Client: What is the target, and how does the starting design sit on it?

Consultant: It is an acyl carrier protein from Sporomusaceae. All structures and outcomes here are computed, and none is a laboratory measurement.

Client: The target sequence is: MEQFIELFSLVMNVPKEGLTLETSKDEIGNWDSFSHLRLVSELEEKFEIIIPYGDIPNLKRIGDFLKYLKE

The starting design, a 77-residue minibinder, is: MDKKRRKAVREYLLERLEKALDELEKEPDSPRRNALKKIAKTLINFLKKNKDVPEDILQIIDRLLKRLEKLVEEIKQ

Here is the predicted structure of the unmutated complex.
């Protein structure tokens, strides 16, 4: 999950320090509609997963993405 | 890739996106259709706002669009 936080930090261009599972779109100005889709696409490529397009609007906090990550 | 090639790719992606949106507008209102429309509109707006788009961003958009196009064909079934 550290790798996800690093990817998020890179895509959104924000420091990874201070990011938590509760960090929301409202707290990060760079997290807009396009960067949201970019994050999904990059996450799918890096972790070799599929996030259903119907689920994307429901991803509002960093923690919401963890359910798609395999362990 | 040079600026002219990136601009041509951008125009082609925009054309494909607008076609996908037109196909979705023909479909009945549903949560799935509306989610796909939102994705298409987001990508269209980004491309219209940004005339000089880096190659890596164009590749991300192309990947998203390819899946969008496949889902549009499925919803038309």
């Amino acid at each position: 999950m550290e790798q996800f936080i690093e990817l998020f930090s890179l895509v959104m261009n924000v420091p990874k320090e201070g990011l938590t599972l509760e960090t929301s779109k409202d707290e990060i100005g760079n997290w807009d509609s396009f960067s949201h889709l970019r994050l999904v696409s990059e996450l799918e490529e890096k972790f070799e997963i599929i996030i259903p397009y119907g689920d994307i609007p429901n991803l509002k906090r960093i923690g919401d993405f963890l359910k798609y990550l395999k362990e | 890739m040079d600026k002219k090639r990136r601009k041509a790719v951008r125009e082609y992606l925009l054309e494909r996106l607008e076609k996908a949106l037109d196909e979705l507008e023909k479909e009945p209102d549903s949560p799935r259709r509306n989610a796909l429309k939102k994705i298409a509109k987001t990508l269209i707006n980004f491309l219209k706002k940004n005339k000089d788009v880096p190659e890596d961003i164009l590749q991300i958009i192309d990947r998203l669009l390819k899946r969008l196009e496949k889902l549009v064909e499925e919803i038309k079934q």

Consultant: The binder's second and third helices cover a hydrophobic patch formed by the target's Phe34, Leu37 and Tyr53. At its edge, binder Arg63 and Arg67 form salt bridges with target Glu45 and Glu44, respectively. Each trial alters the parent sequence, the best design so far.

Client: What comes of changing the binder's alanine 35 to histidine and arginine 67 to lysine?

Consultant: Predicted affinity falls sharply. In the parent sequence, Ala35 on helix 2 grazes target Tyr53 and Gly54, while Arg67 on helix 3 pairs with Glu44 and both hydrogen-bonds to and rests against Tyr53. The variant has no reliable pose, so neither substitution can be singled out.

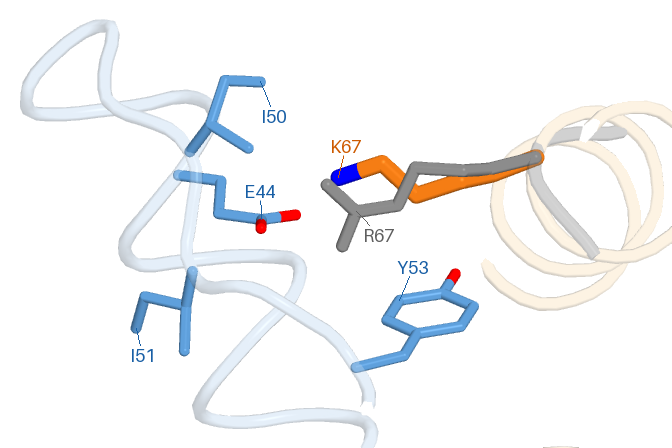
Arginine 67 to lysine, overlaid on the parent's pose near target Glu44 and Tyr53, with the old side chain gray, the new one orange and target residues blue. Here and below, any dashes link polar atoms that lie close in one sampled model; the text goes by what most predictions agree on, which may be fewer bonds.

Client: And phenylalanine 46 to leucine with isoleucine 60 to valine?

Consultant: Predicted binding is weaker. On helix 2, Leu46 touches target Ser33 and Leu37 as well as the original Phe34; on helix 3, position 60 trades Arg38 and Glu42 for Ser41. The binder shifts, gaining contacts through its Lys38 and Asn50, but its Ile39 loses Leu37 and its Thr42 loses Ser33 and Phe34. The new contacts apparently do not compensate.

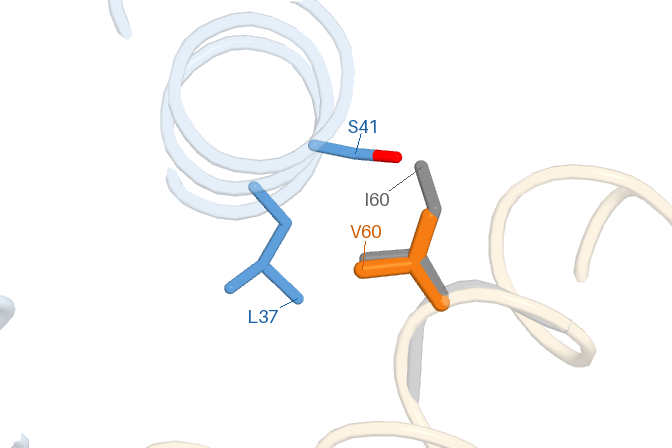
Isoleucine 60 to valine near target Leu37 and Ser41, with the old binder overlaid on the new pose.

Client: What about isoleucine 61 to aspartate, leucine 64 to phenylalanine and leucine 68 to phenylalanine, all on helix 3?

Consultant: The calculation strongly disfavors them, and no dependable pose emerges. Ile61 normally lies against target Phe34, Leu64 against Leu37, Ser41 and Tyr53, and Leu68 just reaches Tyr53. A charge beside an aromatic ring, or crowding by the larger side chains, could be responsible.

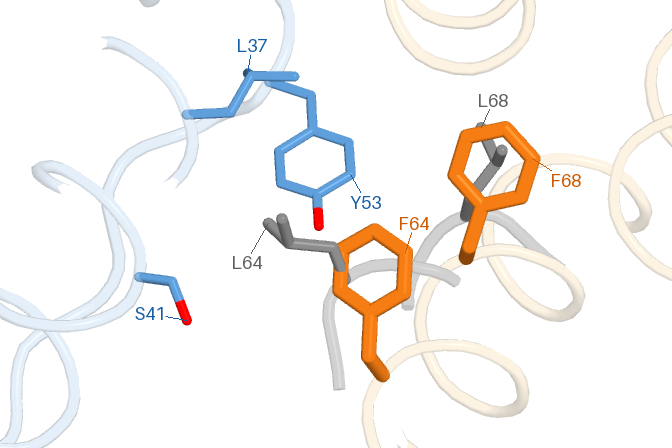
Leucines 64 and 68 to phenylalanine, overlaid on the parent's pose near target Leu37, Ser41 and Tyr53.

Client: Suppose we change phenylalanine 46 to tyrosine and arginine 67 to glutamate?

Consultant: By the model, binding is much less likely, and the placement is uncertain. Glutamate would face target Glu44 with a like charge, probably replacing attraction with repulsion. Tyrosine also brings a hydroxyl toward Phe34.

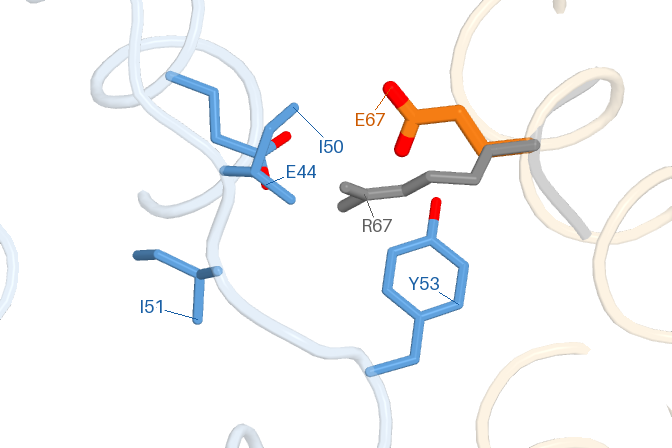
Arginine 67 to glutamate, overlaid on the parent's pose near target Glu44 and Tyr53.

Client: How about arginine 32 to isoleucine and lysine 48 to glutamate, on helix 2?

Consultant: This pair is predicted to boost binding and becomes the parent sequence. Neither original residue holds a steady target contact; afterward Ile32 brushes Gly54, and Glu48 still makes none. So small a change in contacts does not explain the gain.

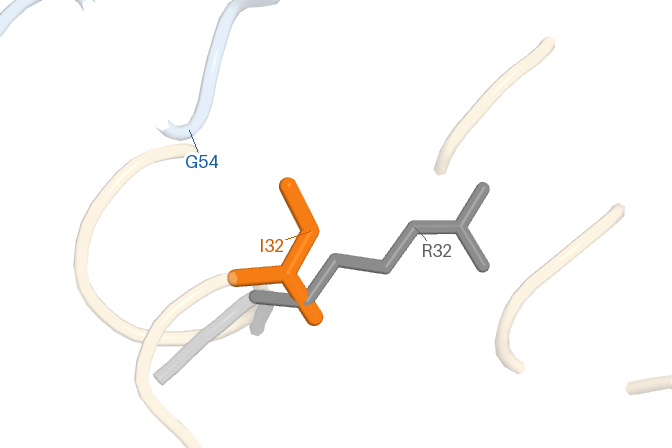
Arginine 32 to isoleucine beside target Gly54.

Client: What does alanine 35 to isoleucine do with arginine 67 to lysine?

Consultant: Predicted affinity drops steeply. Ala35 lightly touches target Tyr53, Gly54 and Pro57, and Arg67 holds Glu44 and Tyr53, but the variant lacks a trustworthy pose to show what replaces those contacts.

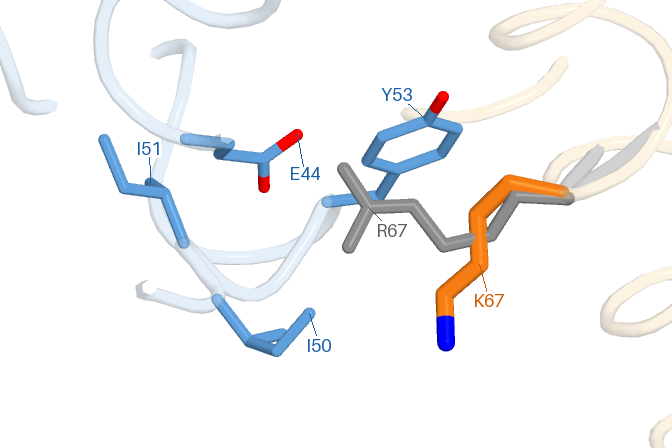
Arginine 67 to lysine, overlaid on the parent's pose by target Glu44, Ile51 and Tyr53.

Client: And proline 31 to glutamate with arginine 67 to lysine?

Consultant: Predicted binding is again far weaker, with no settled pose. Pro31, early in helix 2, has no lasting target contact. Suspicion falls on the shorter lysine, but it has not been tried alone.

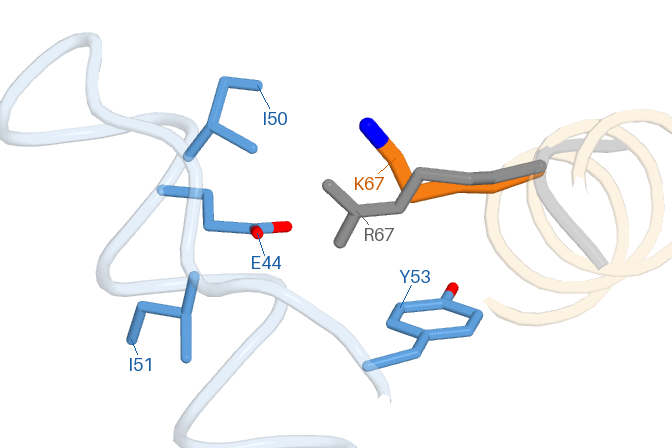
Arginine 67 to lysine, superimposed on the parent's pose near target Glu44 and Tyr53.

Client: What of alanine 35 to leucine, threonine 42 to glycine and phenylalanine 46 to tyrosine?

Consultant: Together they are predicted to diminish binding greatly, leaving the pose unresolved. Glycine removes the side chain that meets target Ser33, Phe34 and Leu37, and may loosen helix 2. The added bulk at binder positions 35 and 46 could also contribute.

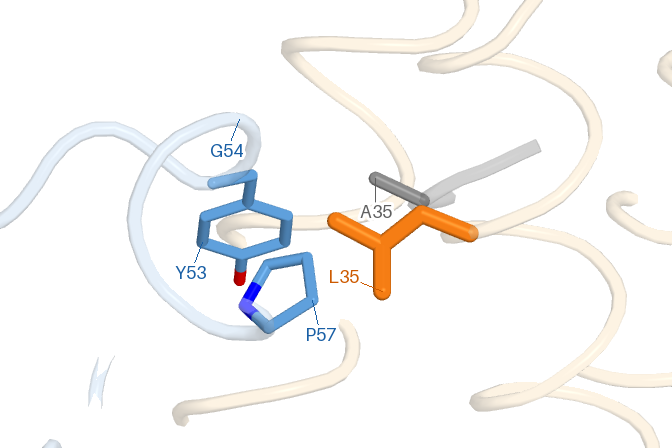
Alanine 35 to leucine near target Tyr53, Gly54 and Pro57.

Client: How do isoleucine 32 to leucine and threonine 42 to serine fare?

Consultant: Predicted affinity falls a long way. Leu32 brushes target Gly54 as before, but Ser42 loses Phe34 and only skims Ser33 and Leu37. Threonine's methyl group probably fills useful space. A new hydrogen bond from binder Arg67 to the target's Ile51 backbone does not rescue the design.

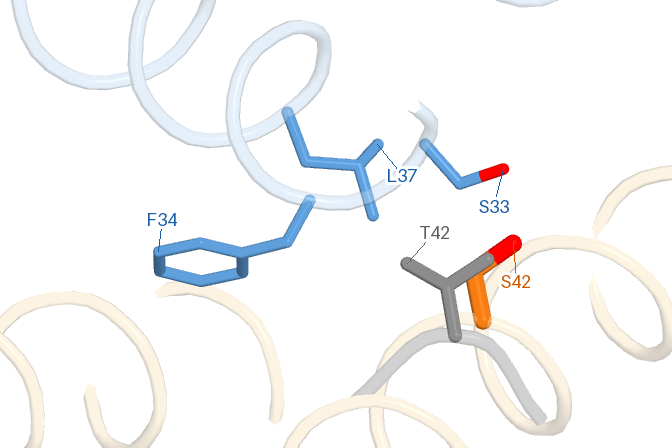
Threonine 42 to serine near target Ser33, Phe34 and Leu37.

Client: And isoleucine 32 to valine with leucine 71 to phenylalanine?

Consultant: The calculation heavily disfavors them. Val32 no longer reaches target Gly54. Phe71, on helix 3, keeps leucine's contact with Tyr53, and Arg67 gains the Ile51 backbone bond, but binder Leu64 stops packing against Tyr53. The new ring may disturb that fit.

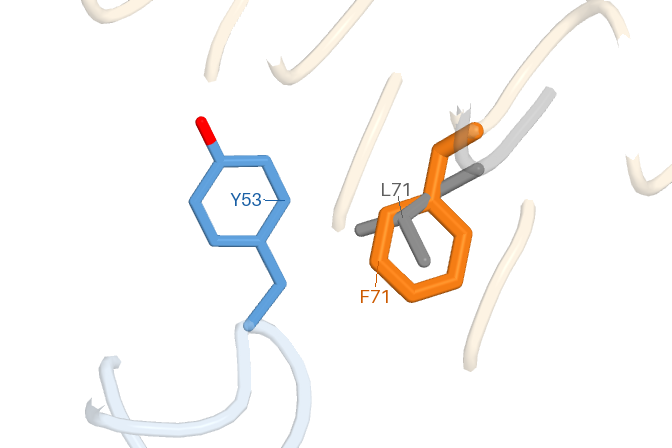
Leucine 71 to phenylalanine beside target Tyr53.

Client: What if isoleucine 32 to valine comes with arginine 67 to leucine?

Consultant: The model makes binding far less likely and gives no firm pose. Leucine's side chain can form neither the salt bridge with target Glu44 nor a hydrogen bond, a plausible cause, although Val32 may share the blame.

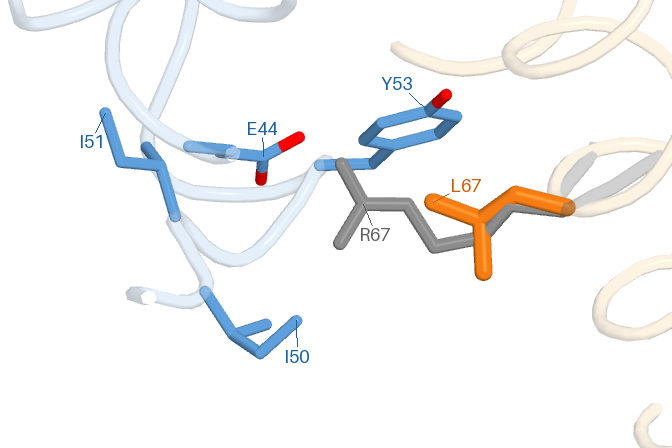
Arginine 67 to leucine, overlaid on the parent's pose near target Glu44 and Tyr53.

Client: How about aspartate 29 to proline and alanine 35 to isoleucine?

Consultant: Predicted affinity rises, and both enter the parent sequence. Ile35 sits against target Gly54 and Pro57, which alanine only grazed, though Arg67 loses its hydrogen bond to Tyr53. Isoleucine plausibly fills that shallow surface, but its earlier showing alongside Lys67 suggests that context matters. Position 29 stays clear of the target; proline may stiffen its loop.

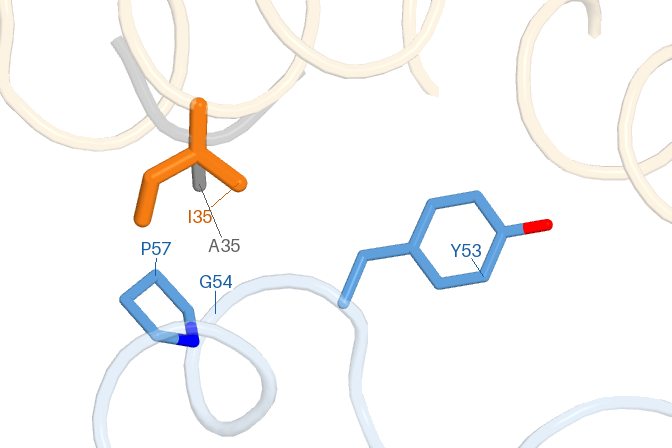
Alanine 35 to isoleucine near target Tyr53, Gly54 and Pro57.

Client: And isoleucine 35 to tryptophan with phenylalanine 46 to valine?

Consultant: Predicted binding is much weaker, without a credible pose. Tryptophan may be too large for the space by target Gly54 and Pro57, and valine too short to cover Phe34.

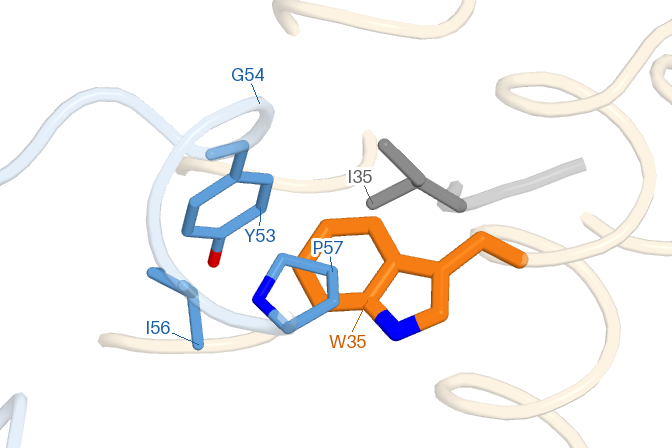
Isoleucine 35 to tryptophan near target Gly54, Ile56 and Pro57.

Client: What follows from isoleucine 35 to valine, leucine 43 to asparagine and isoleucine 61 to serine?

Consultant: They are predicted to diminish binding severely, and no clear pose remains. Leu43 and Ile61 meet target Phe34 from separate helices, with Leu43 also touching Leu37. Polar replacements probably suit that oily patch poorly, while valine offers Pro57 less surface.

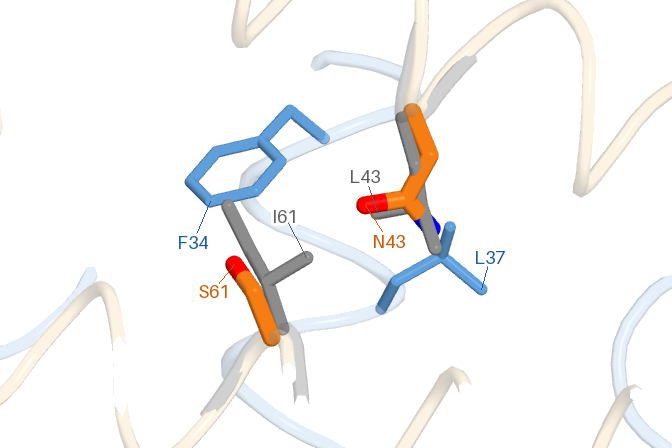
Leucine 43 to asparagine and isoleucine 61 to serine, overlaid on the parent's pose near target Phe34 and Leu37.

Client: What about isoleucine 60 to valine, arginine 67 to lysine and leucine 71 to asparagine?

Consultant: The calculation favors this trio, which is carried forward. Val60 retains target Arg38 and Glu42. Lys67 keeps what arginine has in this parent sequence: the Glu44 salt bridge, a hydrogen bond to Ile51's backbone and packing against Tyr53. Asn71 touches Tyr53 more lightly than leucine. These contacts leave the gain unexplained, but lysine evidently can serve at 67 in this setting.

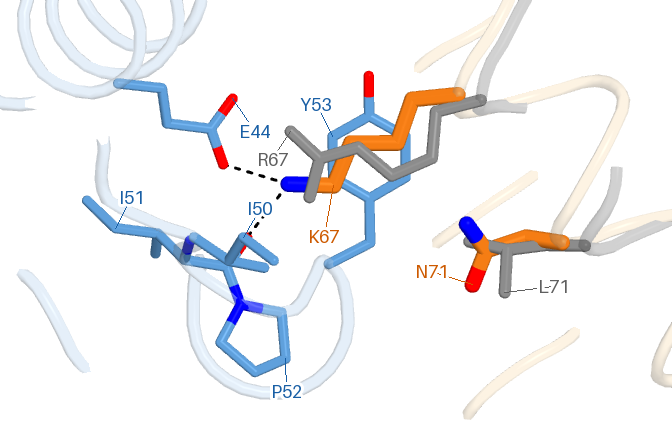
Arginine 67 to lysine and leucine 71 to asparagine near target Glu44, Ile51 and Tyr53.

Client: And valine 60 to methionine with leucine 68 to lysine?

Consultant: Predicted affinity plunges, and the pose becomes unreliable. Methionine may crowd target Arg38 and Glu42, while lysine puts a charge where leucine skims Tyr53 and perhaps supports the binder's core.

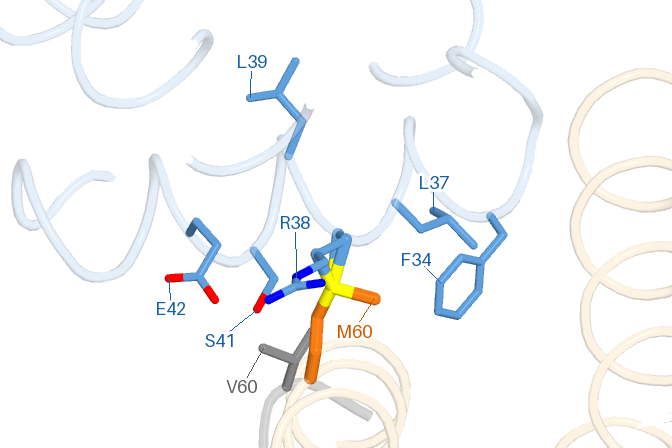
Valine 60 to methionine near target Arg38, Ser41 and Glu42.

Client: What of aspartate 56 to histidine and isoleucine 75 to leucine, on helix 3?

Consultant: Predicted binding is essentially unchanged, so the parent sequence stays. His56 hydrogen-bonds to target Glu42, where aspartate had no steady contact, and position 75 remains out of contact. A peripheral hydrogen bond may add little when water competes for it.

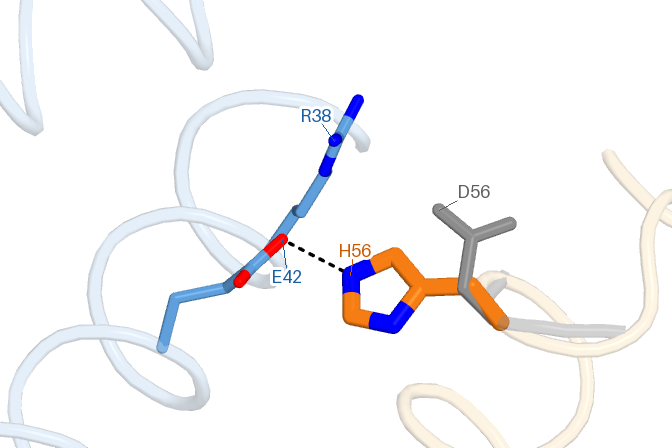
Aspartate 56 to histidine near target Arg38 and Glu42.

Client: Which design is best overall?

Consultant: The one carrying Pro29, Ile32, Ile35, Glu48, Val60, Lys67 and Asn71. Its predicted binding is far stronger than the starting design's, with a confidently modelled interface.

Its sequence is: MDKKRRKAVREYLLERLEKALDELEKEPPSPIRNILKKIAKTLINFLEKNKDVPEDILQVIDRLLKKLEKNVEEIKQ

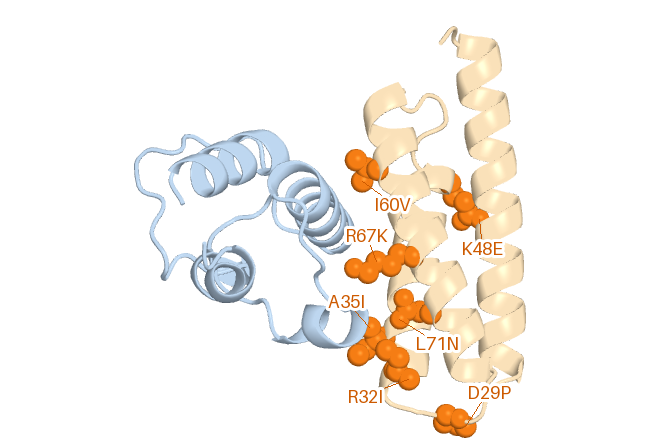
The final complex, with the target pale blue, the binder pale orange and side chains that differ from the start as orange spheres.

Client: So what does this target want from a binder?

Consultant: The predictions favor close, largely nonpolar coverage of target Phe34 and Leu37 by binder Ile39, Thr42, Leu43, Phe46, Ile57, Ile61 and Leu64. Binder Leu36, Ile39 and Leu64 surround Tyr53, Ile35 covers Gly54 and Pro57, and compact Val60 fits by Arg38 and Glu42. Positive side chains at binder positions 63 and 67 complement target Glu45 and Glu44.

They disfavor designs with polar residues at binder positions 43 or 61, smaller ones at 42 or 46, aromatic bulk at 35, 64 or 71, or no positive charge at 67. Since substitutions always come in groups, these preferences are inferences, best followed with the surrounding sequence in mind.